# Substitutions in a minibinder against a Burkholderiales alpha/beta hydrolase

An isoleucine on an accessible strand sits at the centre of this site, with a proline-rich loop on one side and a helix on the other. The target is an alpha/beta hydrolase family protein from Burkholderiales, and the binder has 66 residues. All structures and binding effects described here are computed, not measured.

Target sequence: MARQILFIDGVGGKRYMRGALVRYFERHGYTVHCFDYLASRQSLDAIKQNLMHALSQAAQRGEYSVIGYSFGGVLLRMLWNEISSAAIQPSKVVLLASPIGAMRLGARLRDWRIYRLLCGECGQFAADRAQMATLTMPTVPTACVYGTWPWLGALGILFGFGFAHDGMVAAQEAAPPAPWPAIAVSASHAFIPSNPMALDAIGNWLTATH

Starting binder: MSYRERAEREIRRRGLVVNGARLSDEPRPNQLVIVRRSRRDRRRLYVSYRDGRLYLYDSSFRLIEA

Here is the predicted structure of the unmutated complex.
């Protein structure tokens, strides 16, 4: 049986940042399918409809795992009840640097014109505490892998150095409560998909018996 | 001494090499840090620290030491 992964990218769809992730899992015998979207041009509803189609296609091909990167993990959780009801859910999930609750950075920037143009409705959702609080965790074996290195030094000063963060998502925002494993790696938000420690942890989770 | 510092000290006391990130400042029982048994060992293990005890997990996330 072919082993498959659906990778759900974050806002902005950075093909060059996920190349290492795709190569890693292809070398380990996986077929990796990537889901991209344009938060600056597509409504959240349109993105969700397209993701629902991609998840249906993955389920039709057979058993699959999902890696939800950043807002991609939030998108999966928005659709979780629907995919579970349709019995098309993945067998395993990894949430990679994905906010579990509302992002502090988004809350500070949500009204800025440039933020709204670049991040669209996805960015507004991620900044909204009430909306993020409606999302539950996936009901299949799920691990969270998050970064603790503030690559963007100036933003680190704004958040202070009293807590871990990856330059965009604070560790508290990406680390779920028990019982979901929360694996810390020394990586920034943009580079975590290419981080060897993160990739190893994802691979270990996907191959583990749960 | 903070919860994080206590956990890191216990990891070092067992001779484990921390491989990357530090524990959160707000510790949770489900947080894992990547370690190796020595600088030469490429196999990665996972540790959590809770209730004053280390829990060591293998690459399949099975508990192998408490």
């Amino acid at each position: 049986m072919a082993r498959q992964i659906l990778f759900i990218d974050g806002v902005g769809g950075k093909r060059y940042m996920r190349g290492a992730l795709v190569r890693y899992f292809e070398r380990h015998g996986y077929t990796v399918h990537c889901f991209d979207y344009l938060a600056s041009r597509q409504s959240l509803d349109a993105i969700k409809q397209n993701l629902m189609h991609a998840l249906s296609q993955a389920a039709q091909r057979g058993e699959y795992s999902v890696i939800g990167y950043s807002f991609g993990g939030v998108l999966l959780r928005m659709l979780w009840n629907e995919i579970s009801s349709a019995a098309i859910q993945p067998s395993k999930v990894v949430l990679l640097a994905s906010p579990i609750g509302a992002m502090r950075l988004g809350a500070r920037l949500r009204d800025w014109r440039i933020y709204r143009l670049l991040c669209g409705e996805c960015g507004q959702f991620a900044a909204d505490r009430a909306q993020m609080a409606t999302l539950t965790m996936p009901t299949v074996p799920t691990a969270c892998v998050y970064g603790t290195w503030p690559w963007l030094g100036a933003l680190g000063i704004l958040f202070g150095f009293g807590f871990a963060h990856d330059g965009m998502v604070a560790a508290q925002e990406a680390a779920p409560p028990a019982p979901w494993p929360a694996i810390a790696v020394s990586a920034s938000h943009a580079f975590i998909p290419s981080n060897p420690m993160a990739l190893d942890a994802i691979g270990n989770w996907l191959t583990a018996t749960h | 001494m903070s919860y994080r510092e206590r956990a890191e000290r216990e990891i070092r006391r067992r001779g484990l090499v921390v491989n990357g990130a530090r524990l959160s400042d707000e510790p949770r029982p489900n947080q894992l840090v990547i370690v190796r048994r020595s600088r030469r060992d490429r196999r990665r293990l996972y540790v959590s620290y809770r209730d004053g005890r280390l829990y060591l997990y293998d690459s399949s996330f099975r508990l192998i030491e408490a």

Binder L32 pairs with the target strand, and L32, I34, Y46 and F61 surround its central isoleucine, I183. Throughout, residues numbered above 66 belong to the target.

## The proline-rich loop and nearby binder positions

In round 1, R28L+N30V sharply lowers predicted affinity. Originally, R28 hydrogen-bonds to the backbone of target A175 and P176, and N30 to that of P176, P177 and W180. Aliphatic side chains cannot supply these bonds, which may be why no reliable binding mode emerges.

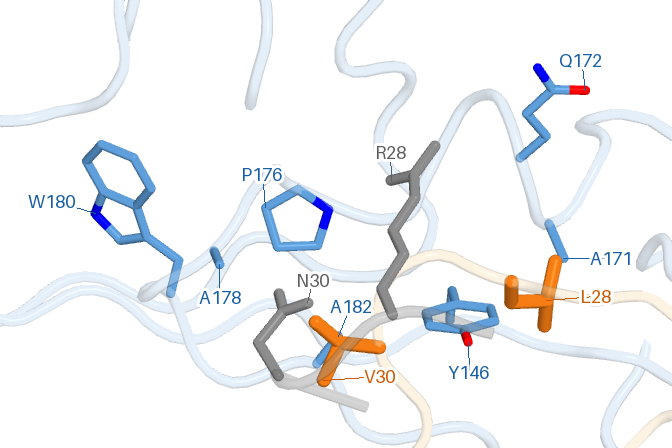
R28L+N30V is shown near target P176, A178 and W180, with old side chains gray, new ones orange and target residues blue. The close-ups each come from a single predicted structure, whose polar contacts are dashed; the description keeps to bonds found in a majority of the models.

For round 2, the computed reading of N30Y is a loss in affinity. The tyrosine rests against target P179, W180 and P181 but gives up the asparagine's hydrogen bonds. Ring packing appears a poor substitute for an amide matched to the loop's backbone.

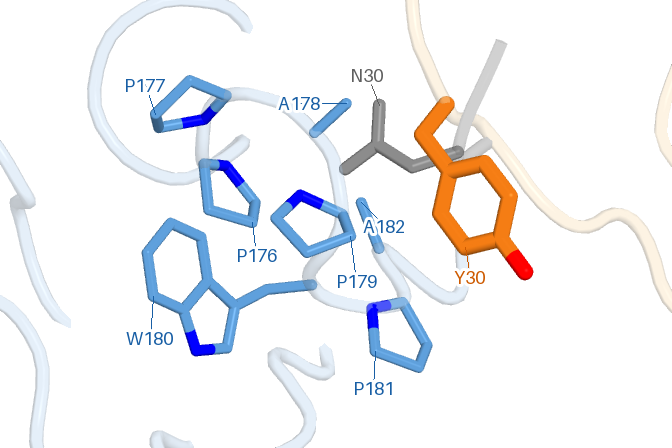
N30Y is shown beside target P176 through A182.

The R28D+Y46N variant of round 3 is predicted to be a far weaker binder than the starting design, and its placement is uncertain. Aspartate cannot donate R28's hydrogen bonds, and asparagine lacks the ring that Y46 lays against target I183 and A201 while bonding to N204. Either loss could be responsible.

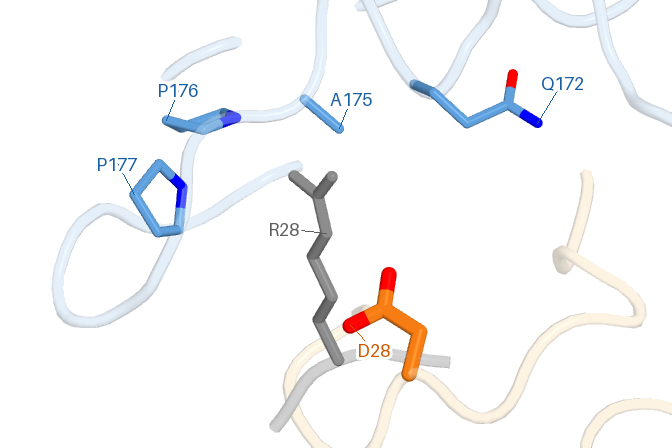
R28D is overlaid on the earlier pose near target Q172, A175, P176 and P177.

According to the prediction, L23F in round 4 binds better than the starting design, and it is carried forward. Neither side chain at this loop position stays in contact with the target, so direct contacts do not explain the gain.

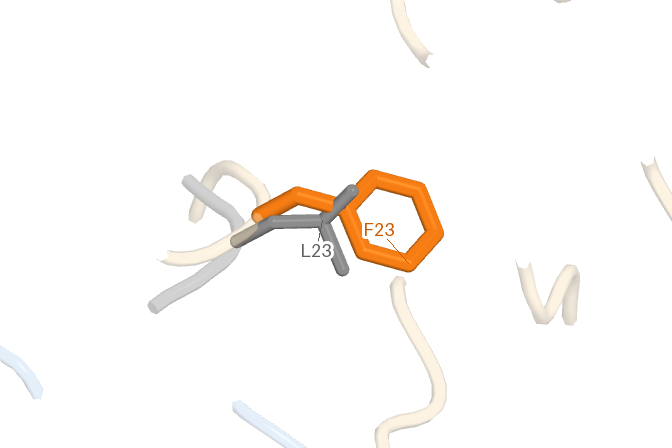
L23F is shown with no target residue close enough to draw.

## The central strand and its surroundings

The computed verdict on A21F+R28S in round 5 is reduced binding. In the best design so far, loop residue A21 nestles against target T148, A184, V185 and S186, and R28 now leans on Q172. Phenylalanine keeps only A184, suggesting a poor fit, while serine loses Q172. The two effects are not separated.

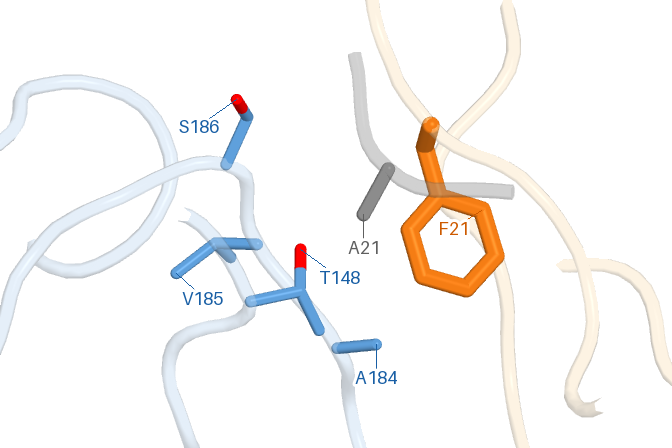
A21F is shown with target T148, A184, V185 and S186.

Introducing E8D in round 6 leaves predicted affinity about the same, and it is not retained. The substitution preserves the charge at a position in the binder's first helix that has no lasting target contact.

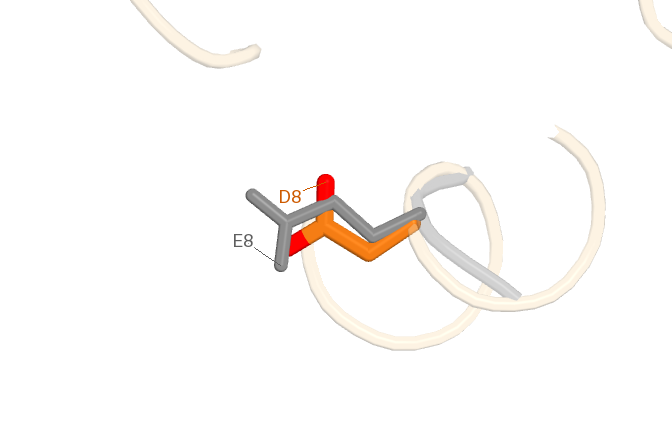
E8D is shown with no target residue in range.

In round 7, A21G greatly lowers modelled affinity. Glycine only grazes the patch that alanine covers, and N30 loses its bond to target P177. The methyl group probably fills a shallow recess and may also restrain the binder loop.

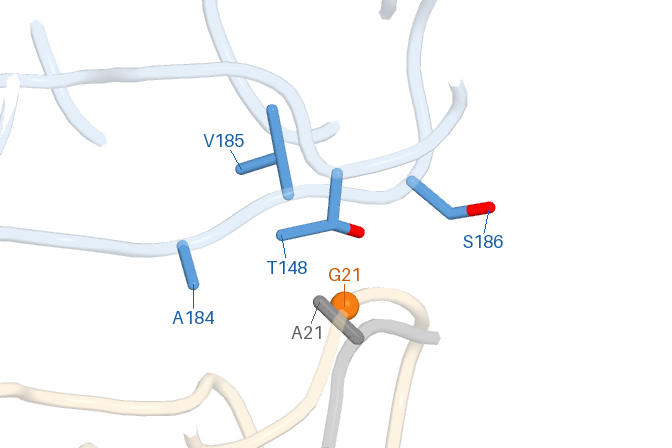
A21G is shown against target T148, A184, V185 and S186.

For round 8, the expected effect of L32D+F61W is a large loss in affinity, with no dependable placement of the binder. Beforehand, L32 pairs with the backbone of target A182 and A184 and covers I183, while F61 meets I183, N204 and W205. Burying a charge beside I183 is plausibly costly, though the larger ring may contribute.

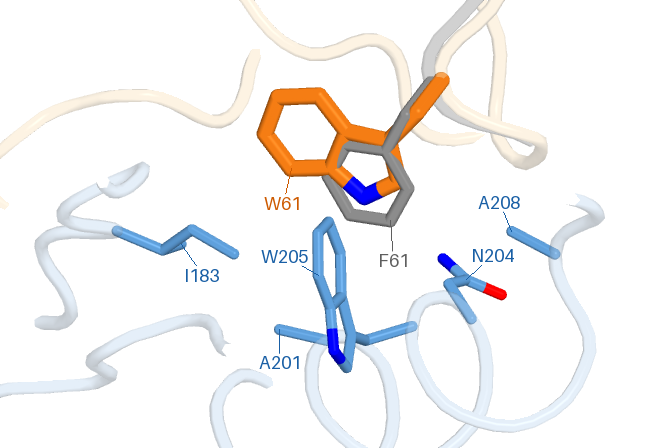
F61W is overlaid on the earlier pose near target I183, N204 and W205.

## The helix and loops flanking the strand

The V18Y+S59T variant of round 9 is a stronger predicted binder than the best design so far, and both loop substitutions are kept. Threonine's extra methyl may help it settle against target N204, which serine only brushes. Position 18 has no persistent contact in either form. Y46 gains packing against target A201 while N19, A21 and I34 shed contacts, and neither substitution can be credited alone.

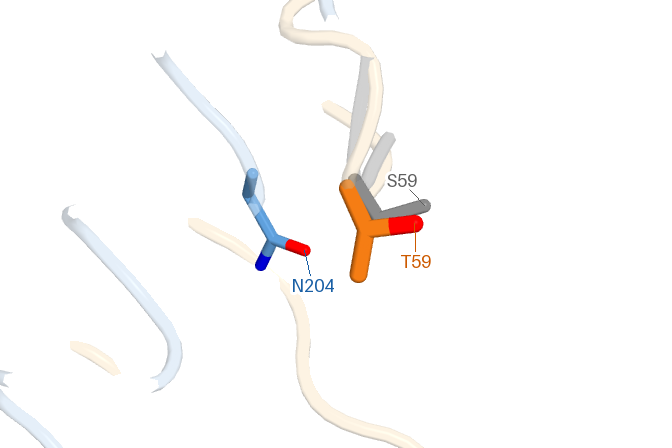
S59T is shown beside target N204.

In round 10, the prediction has N30M+Q31H binding worse than the best design so far. Histidine retains Q31's hydrogen bond to target Y146 and adds packing there. Methionine keeps the main-chain bond to A182 but loses those to P176, P177 and W180, the likelier cause given N30Y.

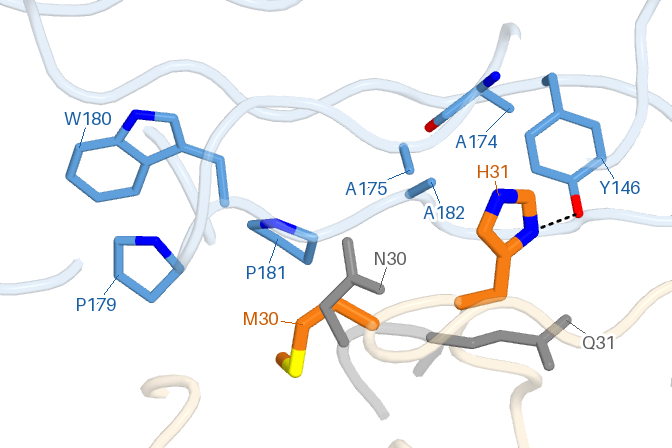
N30M+Q31H is shown with target Y146, W180, P181 and A182.

The modelled verdict on N19L+A21I in round 11 is reduced binding. Both loop residues gain contact, leucine with target M197 and isoleucine with T148 and S186. However, L32 loses its backbone bond to A184, Q31 its bond to Y146, and Y46 its contact with I183. The added bulk may push the paired strands apart.

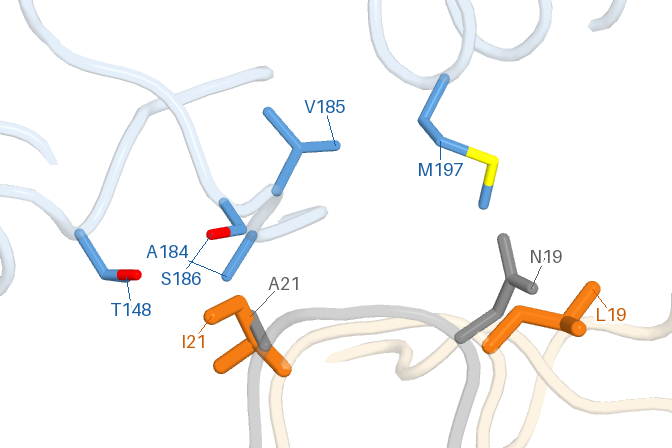
N19L+A21I is shown with target T148, A184 through S186, and M197.

Introducing N30L+F61W in round 12 lowers predicted affinity steeply. Leucine touches target P181 but forfeits the hydrogen bonds to the proline-rich loop. Tryptophan reaches P181 and A208 while leaving N204. The missing amide probably matters, but F61W is never tested alone and its share is unknown.

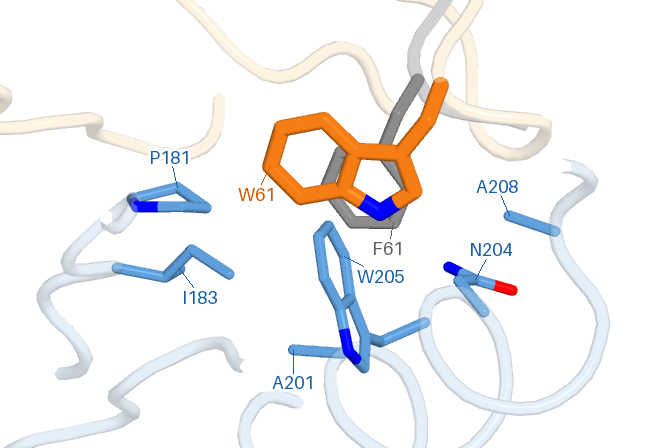
F61W is shown among target P181, I183, N204, W205 and A208.

## The rim of the interface

In round 13, E8D+R28A raises predicted affinity, and both substitutions are carried forward. Alanine gives up R28's contact with target Q172, while neighbouring P27 gains Y146 and A171, and A21 regains S186. N30 and Q31 lose hydrogen bonds. Because D8 makes no steady contact and is neutral alone in round 6, R28A is the likelier contributor, perhaps by letting its loop resettle.

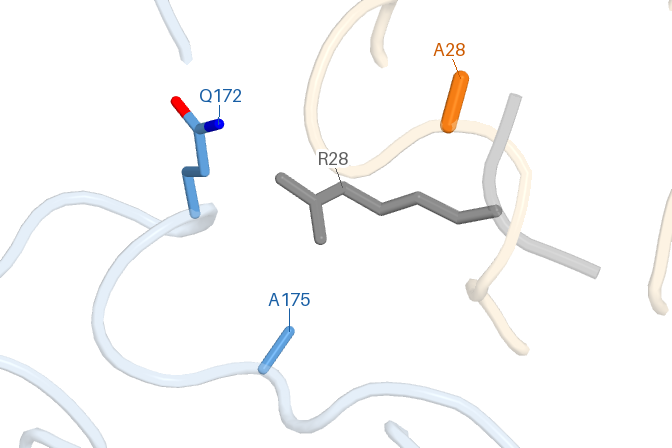
R28A is shown near target Q172 and A175.

For round 14, the computed reading of A21M is a large loss in affinity. Methionine exchanges target S186 for T148, and the contacts of I34 with I183, Y46 with A201 and T59 with N204 disappear. A long side chain here seems to displace the binder across the site.

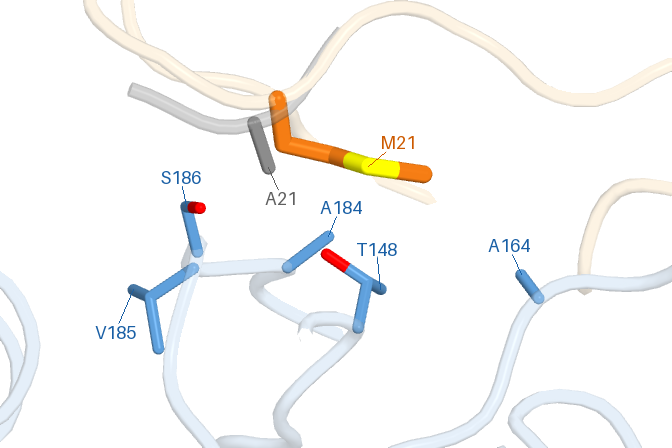
A21M is shown with target T148, A164 and A184 through S186.

The T59R variant of round 15 is predicted to bind much like the best design so far and is not adopted. Arginine keeps the packing against target N204, adds a hydrogen bond to it and forms a salt bridge with D200. The cost of desolvating and ordering this flexible side chain may cancel the benefit.

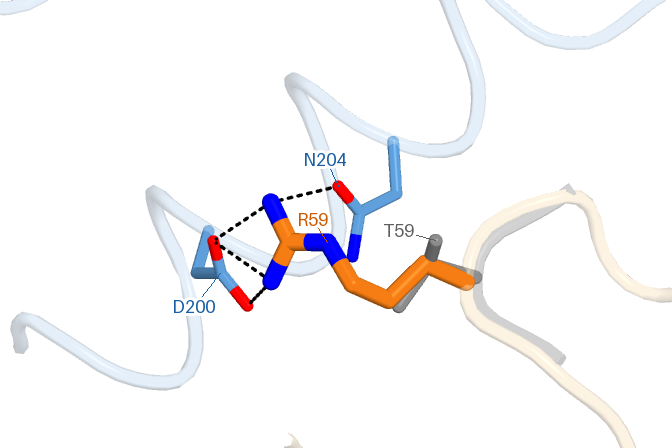
T59R is shown beside target D200 and N204.

According to the prediction, E26V+P27I in round 16 binds worse than the best design so far. These loop positions keep their target partners: Q172 for position 26, and Y146, A171 and A175 for position 27. N30 regains its bond to A182, but A21, L32 and I34 lose some packing. Removing either proline's rigidity or glutamate's charge could shift the fit.

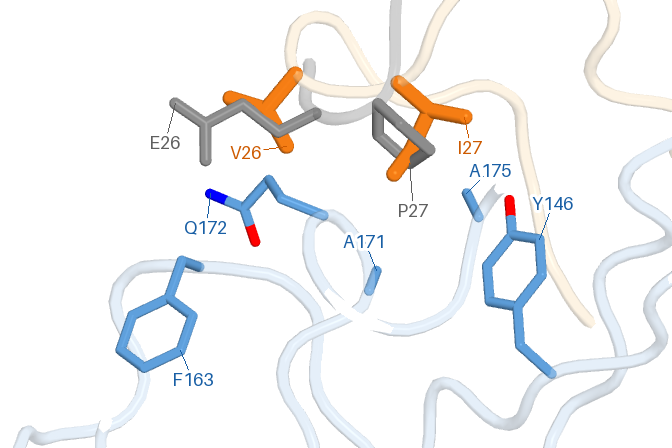
E26V+P27I is shown with target Y146, F163, A171, Q172 and A175.

The predicted verdict on R44L in round 17 is reduced binding. Both side chains reach from a binder loop to target M197, while I34 gains M197 and A21 loses S186. These changes explain little, although arginine's charge may complement nearby target D200.

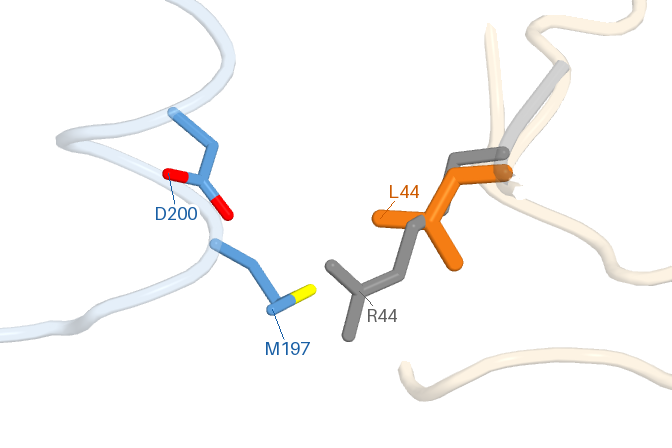
R44L is shown near target M197 and D200.

## The whole interface

The best design overall is that of round 13, carrying E8D+V18Y+L23F+R28A+S59T. It is predicted to bind far better than the starting design, with a confidently modelled interface.

Final binder: MSYRERADREIRRRGLVYNGARFSDEPAPNQLVIVRRSRRDRRRLYVSYRDGRLYLYDTSFRLIEA

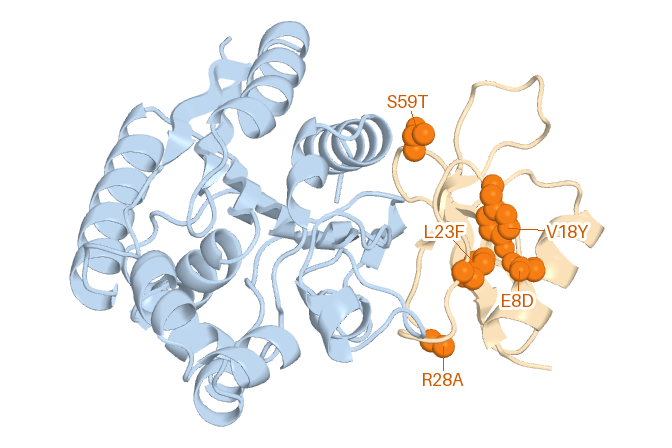
The final complex is shown with the target pale blue, the binder pale orange and the substituted side chains as orange spheres.

The predictions favor a binder that pairs its backbone at L32 with target A182 and A184 and covers I183 with hydrophobic L32 and I34 and aromatic Y46 and F61. They favor alanine at position 21, where glycine and every variant with a larger residue fare worse. Asparagine suits position 30, apparently because it hydrogen-bonds to the proline-rich loop.

At the rim, the favored design keeps E26 and P27 beside a small A28, arginine at 44, and threonine at 59, where arginine does about as well. It also carries aromatic residues at 18 and 23, neither in steady target contact. The predictions argue against hydrophobic replacements for N30 or R44, against bulk at position 21 and, less directly, against charge at position 32 or tryptophan at 61.